# A nanobody against the ribonuclease P protein component

This site on the ribonuclease P protein component from Micromonosporaceae posed a problem of mixed chemistry. Arginines and lysines surrounded exposed phenylalanine, valine and isoleucine side chains, so a binder had to cover nonpolar surface while accommodating positive charge.

Target sequence: MLAAGQRLRRREDFAATIRNGRRAGRGALVVHYMQSVEARTEPAPRAGFVVSKAVGNAVVRNVVKRRLRHLVRPRLADLPAGSVLVVRALPDAASQRYDILESDLDQALAAVQRPRNRGGRR

Starting nanobody: EVQLVESGGGLVQPGGSLRLSCTASGMIDIILNMGWYRQAPGNQRELAATIYDGAPPKYADSVKGRFTISRDKNTVYLQMNSLKPEDTAVYYCHLEKLTPPEETEDYWGQGTQVTVSS

Backbone model:
């Protein structure tokens, strides 16, 4: 699971990241990414997770959220200082294989970090 | 509190078209998706179409190729072409918003009747 300092907690950070961050959808995931203006004071990368209620009941949503936290944890260390990540699960995430979710996450993360090829076929 | 105002329903002949619209107002920070559900008499409410921020739209199989969903800010549209009697239903606008940090809330319109009949 993510450490307390790795969890995105503030409402403003979620909103800013989703509204103004870079965005990429792959499979059952949408990733939002931005560089925090507070990078000097909050250098460690942070992640938040949003699981749509259409994914399922609370038990199902918690399972999906737990799987996503597990996938994201090792990848946070590879993000630049001050990175803020929000991972959104769409309904198909509930029935998706773990290795497919992993591939989707990696592709989405690569897409949101590209300097100039955001809308290409990648 | 979020309020959803629908318009565009009505009576139409088979093969006809209608365009539904729904505008969200109130305290909305982040809309995660907006869409349309429908409920025919005697049936459970079912998804017709929804559009997610950052992902392709999703459609029920029964409407693919005939319905098109689009969104402009706080307004969602459903263009319904080649309408069939089986499309007769009350159509409900749906909005899911983020309630930080990680919770969401669903809002529903009051519904607009679509009737496809000779």
């Amino acid at each position: 699971m993510l450490a307390a300092g790795q969890r995105l907690r503030r409402r403003e950070d979620f909103a800013a990241t989703i509204r103004n961050g870079r965005r990429a959808g792959r499979g059952a995931l949408v990733v939002h990414y931005m560089q925090s203006v507070e990078a000097r004071t909050e250098p460690a990368p942070r992640a938040g997770f949003v699981v749509s209620k259409a994914v399922g009941n609370a038990v199902v949503r918690n399972v999906v959220k737990r799987r996503l936290r597990h996938l994201v944890r090792p990848r946070l260390a590879d993000l630049p200082a001050g990175s803020v990540l929000v991972v959104r699960a769409l309904p198909d995430a509930a029935s998706q294989r773990y290795d497919i979710l992993e591939s989707d996450l990696d592709q989405a993360l690569a897409a949101v970090q590209r300097p100039r090829n955001r809308g290409g076929r990648r | 509190e979020v309020q959803l105002v629908e318009s565009g329903g009505g009576l139409v002949q088979p093969g006809g078209s209608l365009r539904l619209s729904c505008t969200a107002s109130g305290m909305i920070d982040i809309i995660l998706n907006m869409g349309w559900y429908r409920q025919a008499p005697g049936n459970q409410r079912e998804l017709a179409a929804t559009i997610y921020d950052g992902a392709p739209p999703k459609y029920a199989d029964s409407v693919k190729g005939r319905f098109t969903i689009s969104r402009d800010k706080n307004t969602v549209y459903l263009q319904m072409n080649s309408l069939k009697p089986e499309d007769t239903a009350v159509y409900y606008c749906h909005l899911e918003k983020l309630t930080p940090p990680e919770e969401t809330e669903d809002y529903w319109g009051q519904g607009t009747q679509v009737t496809v009949s000779s």

Residues are numbered sequentially along each chain, without an antibody numbering scheme. All structures and outcomes were computed, and none was checked by experiment. Each variant was compared with the template, the best design up to that point.

## The CDR2 and CDR3 loops

The first variant combined Asp53Thr in CDR2 with Thr104Tyr in CDR3 and was expected to be a stronger binder. Thr53 gave up a salt bridge to the target's Arg23 but kept the backbone hydrogen bond to Arg88. Tyr104 traded a backbone hydrogen bond with the target's Lys53 for packing along Val50, Val51 and Ser52 and a hydrogen bond to the Val51 backbone. The extra packing may have helped, though neither replacement was tried alone. Both entered the template.

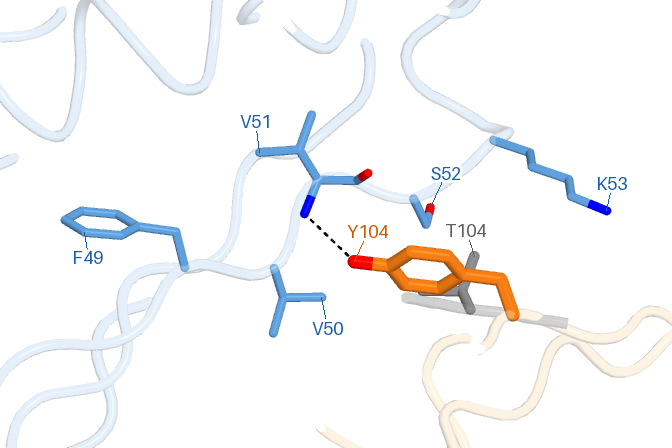
Thr104Tyr beside target residues Val50 to Lys53, with the old side chain gray, the new one orange and the target's residues blue. Here and below, any dashes link polar atoms that lie close in one sampled model; the text counts only contacts that most of the models share.

Pro100Ala with Asp106Glu, both in CDR3, gave a variant expected to be a much weaker binder. The proline had rested against the target's helical Arg11, Phe14 and Ala15, whereas alanine only grazed Arg11. Either acid at position 106 made little contact with the target's Lys53.

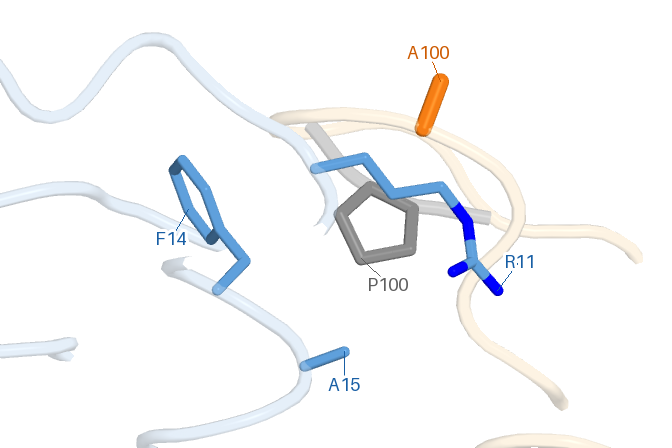
Pro100Ala with the target's Arg11, Phe14 and Ala15.

Gly54Gln in CDR2, paired with Pro100Gly, was also expected to bind far more weakly. Gly54 had lain lightly against the target's Arg23, Gly25 and Val30, and Pro100 against the helix. The variant yielded no reliable placement on the target, so its contacts could not be assessed.

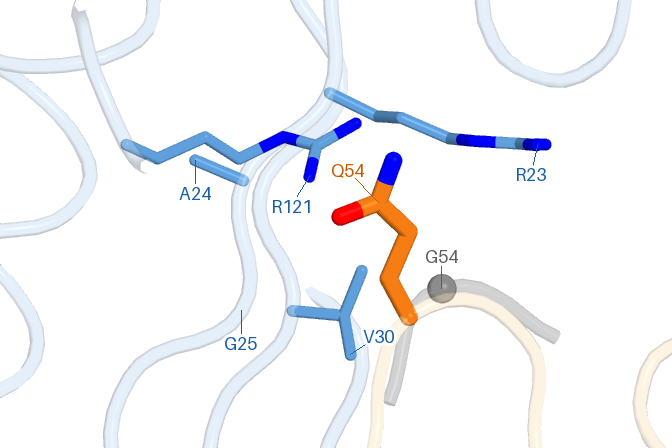
Gly54Gln near the target's Arg23, Gly25 and Val30.

Pro100Ala alone was expected to make a much weaker binder, again without a trustworthy pose. This replacement was therefore enough to cause a large predicted loss. The proline ring probably both covered the target's helix and restrained CDR3, jobs that a methyl group would do poorly.

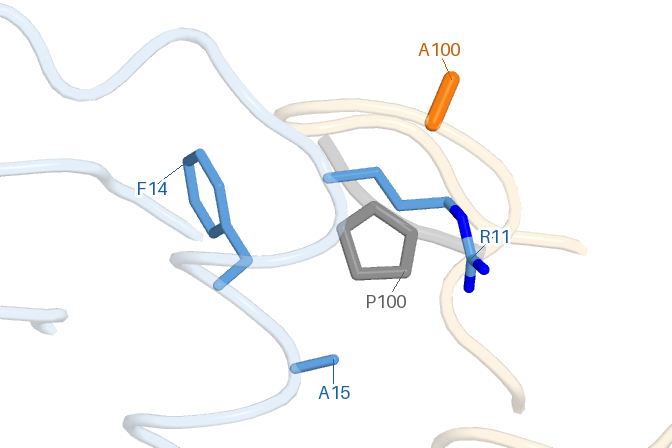
Pro100Ala facing target residues Arg11, Phe14 and Ala15.

With Gly54Arg alone, the expectation was likewise a far weaker binder. No dependable complex emerged. A long, positive side chain near the target's Arg23 could have caused crowding as well as repulsion.

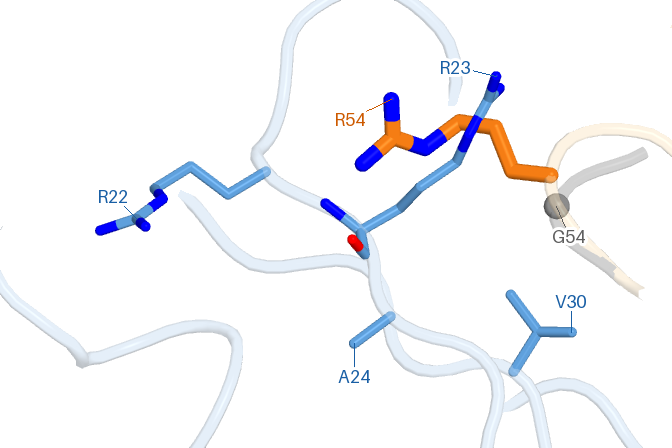
Gly54Arg, laid onto the template's pose, near the target's Arg22, Arg23 and Val30.

The variant carrying Tyr104Ser and Asp106Glu was expected to be a stronger binder. Serine surrendered the tyrosine's contacts with the target's strand and merely brushed Lys53. The longer Glu106 now packed against that lysine, as did the binder's Glu96. Acidic neighbors plausibly suited the lysine, although the credit could not be divided between the replacements. Both were carried forward, so the tyrosine had proved dispensable.

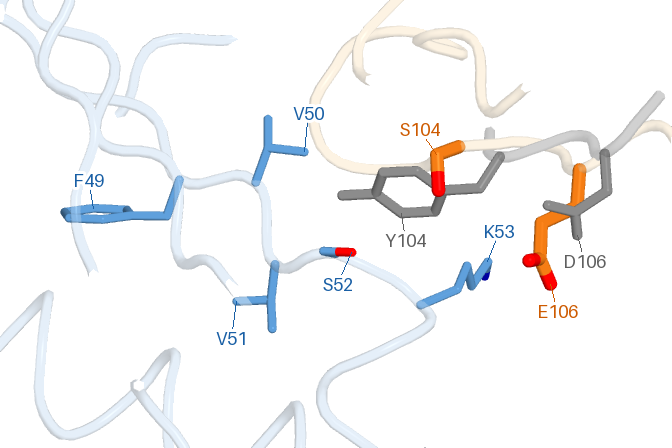
Tyr104Ser and Asp106Glu with target residues Phe49 to Lys53.

## CDR1 and the target's helix

Asp29Tyr in CDR1 and Pro101Ala in CDR3 together were expected to make a far weaker binder. Tyr29 lay against the target's Arg11 instead of forming the aspartate's salt bridge with Arg19. Ala101 lost the proline's packing on the target's Phe14 and found no lasting partner. Either loss could have been responsible, and a new salt bridge from the binder's Glu103 to Lys65 did not compensate.

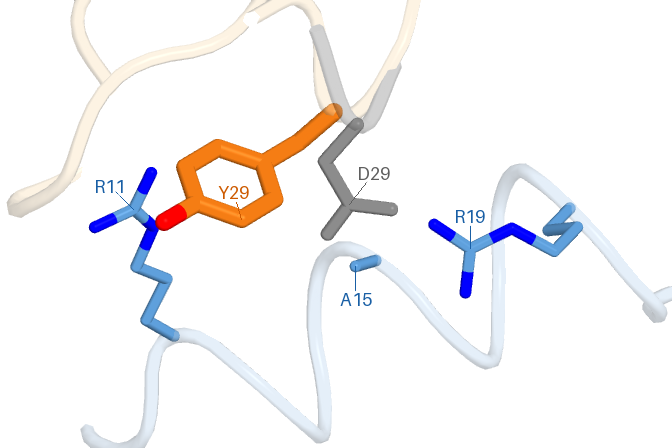
Asp29Tyr beside the target's Arg11, Ala15 and Arg19.

Ile30Val in CDR1 was expected to leave binding about the same. The shorter side chain still covered the target's Ala15 and Ile18 but no longer reached Arg19, suggesting that this last contact mattered little. The template kept isoleucine.

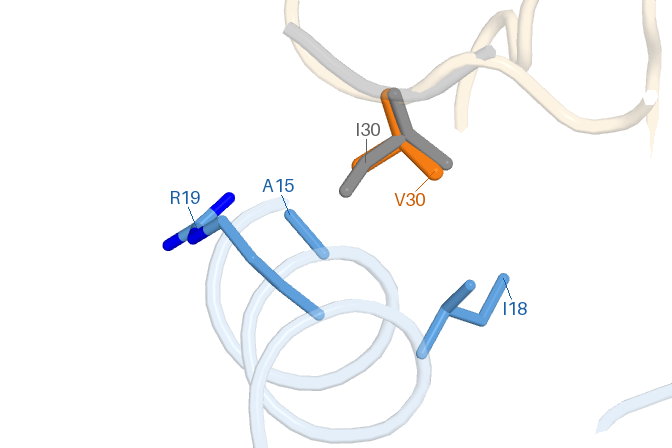
Ile30Val against the target's Ala15, Ile18 and Arg19.

## CDR2 beside the target's Arg23

Gly54Ser was expected to be a weaker binder. Serine packed on the target's Arg23 and hydrogen-bonded to it, improving on glycine's glancing contact. However, the binder's Pro101 and Glu102 came off Phe14, and its Leu32 shifted its packing from Arg88 to Val50. Even a small side chain seemed to disturb the wider fit.

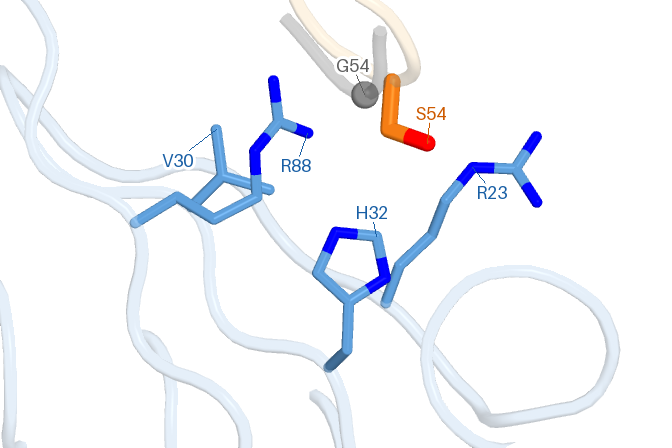
Gly54Ser among the target's Arg23, Val30, His32 and Arg88.

For Gly54Met, a much weaker binder was expected. Methionine also packed against the target's Arg23, and the contacts did not explain the decline. Since neutral side chains fared poorly too, this position probably needed glycine's small size or backbone freedom, regardless of charge.

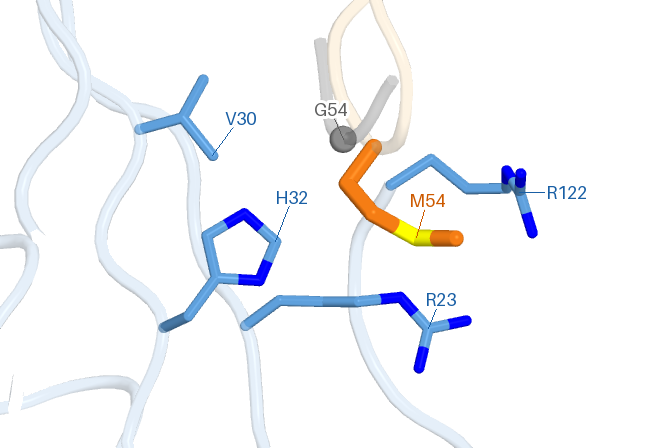
Gly54Met near the target's Arg23, Val30 and His32.

## The patch around the target's Phe14 and Val50

Leu32Phe in CDR1 with Pro101Leu produced a variant expected to be a much weaker binder. Phe32 packed on the target's Val50 and Arg88 but lacked the leucine's backbone hydrogen bond to Arg88, while Leu101 did not hold the proline's contact with Phe14. The binder's Leu98 also left Val50, and its Glu102 lost the salt bridge to Lys65. The added bulk may have displaced these neighbors.

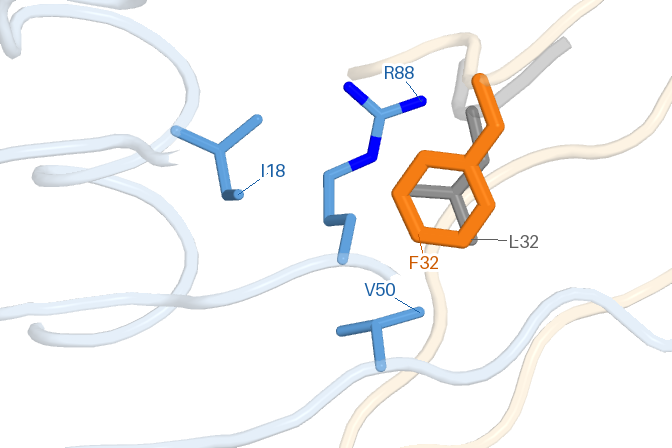
Leu32Phe with the target's Ile18, Val50 and Arg88.

The CDR3 pair Leu98Met and Pro101Gln was expected to give a weaker binder. Methionine kept the leucine's contact with the target's Val50 and added Phe14. Gln101 left Phe14 and made a backbone hydrogen bond to Lys65. The binder's Pro100 meanwhile slipped off Arg11, so a rearranged loop may have outweighed the new contacts.

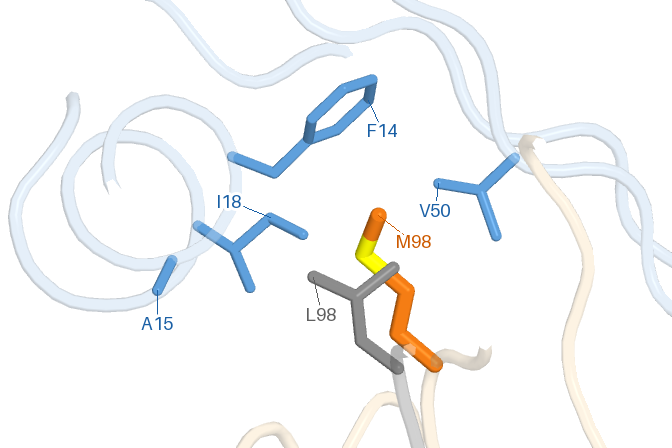
Leu98Met beside the target's Phe14, Ile18 and Val50.

Pro101Trp with Glu102Val was expected to be neither a stronger nor a weaker binder, and the template stayed. Trp101 left the target's Phe14 and made no persistent contact. Glu102 had packed on Phe14 and Phe49, hydrogen-bonded to the Phe49 backbone and formed salt bridges with Lys65 and Arg69. Valine simply packed on Arg11 and Phe14. That nonpolar contact, with a new salt bridge from the binder's Asp29 to Arg11, may have offset the losses.

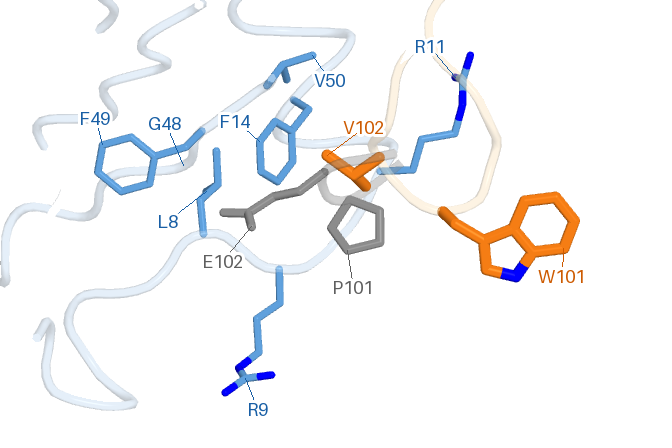
Glu102Val and Pro101Trp near the target's Arg11, Phe14 and Phe49.

Glu102Asp alone was expected to be a stronger binder and became the template. Aspartate retained the packing on the target's Phe14 and the salt bridge to Lys65, but released Phe49 and Arg69. The binder's Pro101 gained contact with Arg11. A shorter acid perhaps let the loop settle against the helix while keeping a useful charge pair.

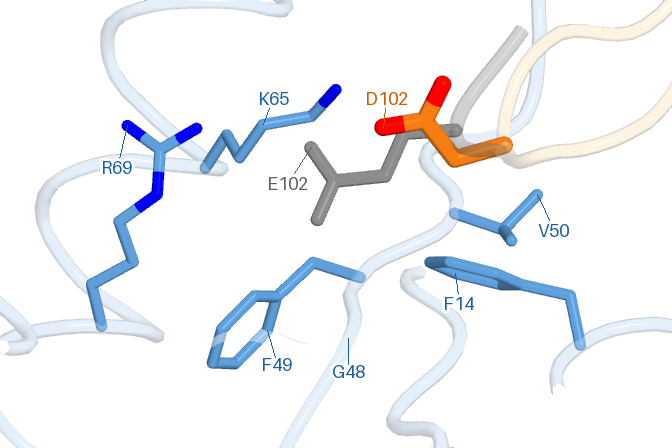
Glu102Asp with the target's Phe14, Phe49, Lys65 and Arg69.

## The target's strands around Arg88 and Gly25

Leu32Ile with Tyr52Trp in CDR2 was expected to be a far weaker binder. Ile32 kept the backbone hydrogen bond to the target's Arg88 but moved its packing from that residue to Val50. Trp52 covered Leu90 and Pro91 as tyrosine had. Elsewhere, the binder's Gly54 lost its backbone hydrogen bond with Gly25, Leu98 left Ile18, and Glu103 lost its salt bridge to Lys53. One or both new shapes apparently unsettled the loops.

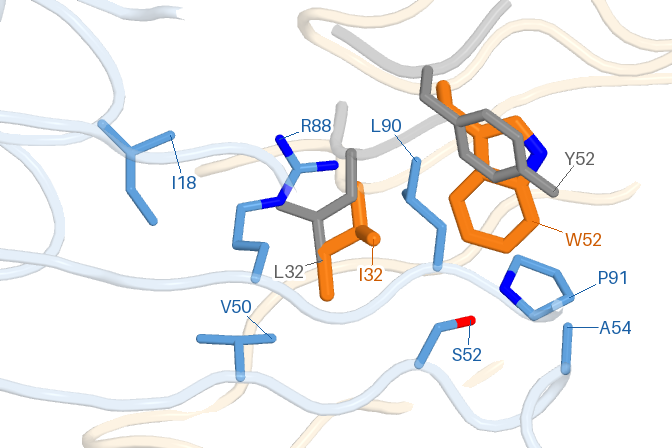
Tyr52Trp and Leu32Ile with the target's Val50, Arg88, Leu90 and Pro91.

Combining Gly54Arg and Pro100Gly gave a variant expected to be a much weaker binder. Arg54 hydrogen-bonded to the target's backbone at Ile18, Arg19 and Gly21 and packed on Arg19 and Arg23. However, it lost the backbone pairing with Gly25 and brought positive charge close to Arg23. Gly100 scarcely reached the target's Arg11, on which proline had rested. The result agreed with the earlier sensitivity of both positions.

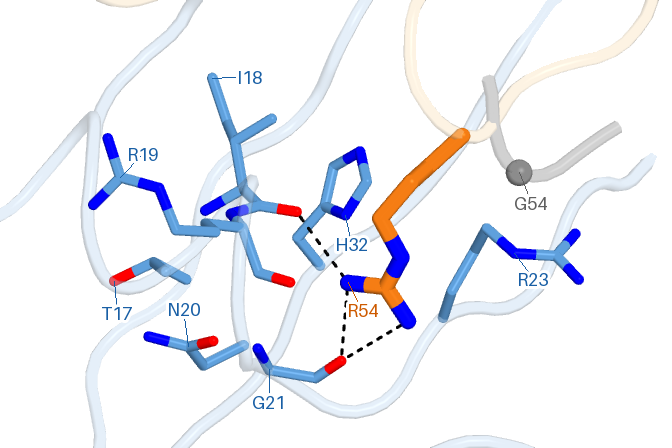
Gly54Arg near the target's Ile18, Arg19, Gly21 and Arg23.

## What the predictions favored at this site

The best design was the Glu102Asp variant, which also carried Asp53Thr, Thr104Ser and Asp106Glu relative to the start. It had a confidently modelled interface and was expected to be a much stronger binder than the starting nanobody.

Final sequence: EVQLVESGGGLVQPGGSLRLSCTASGMIDIILNMGWYRQAPGNQRELAATIYTGAPPKYADSVKGRFTISRDKNTVYLQMNSLKPEDTAVYYCHLEKLTPPDESEEYWGQGTQVTVSS

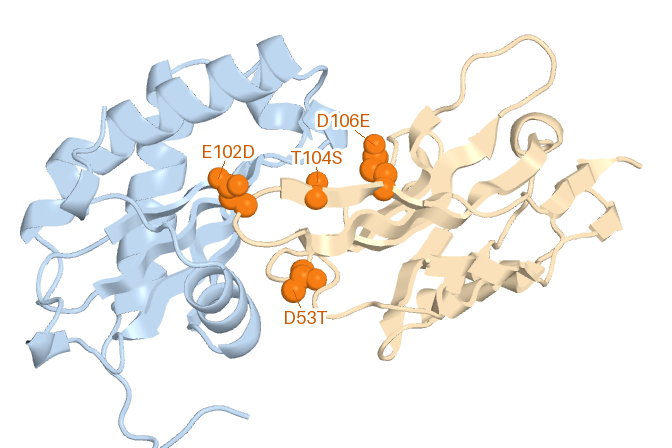
The final complex, with the target pale blue, the binder pale orange and side chains that differ from the start as orange spheres.

The predictions favored compact nonpolar side chains over the target's helix and Val50: isoleucine or valine at binder position 30, Leu98, and especially Pro100. Along the strands, they favored Gly54 paired with the target's Gly25, with Leu32 and Thr53 making backbone hydrogen bonds to Arg88 and Tyr52 covering Leu90 and Pro91. Support for keeping Leu32, Tyr52, Leu98 and Pro101 was less direct, because each was replaced only in combination.

Around this core, the preferred design set acids against positive charges: the binder's Asp29 at Arg19, Asp102 at Lys65, and Glu96, Glu103 and Glu106 at Lys53. Its Lys58 paired with the target's Asp92, and a small serine sufficed at position 104. The clearest things to avoid were a side chain at position 54 and loss of the proline at 100. Extra contacts were a poor guide to predicted affinity, since several variants gained them and still fell behind the template.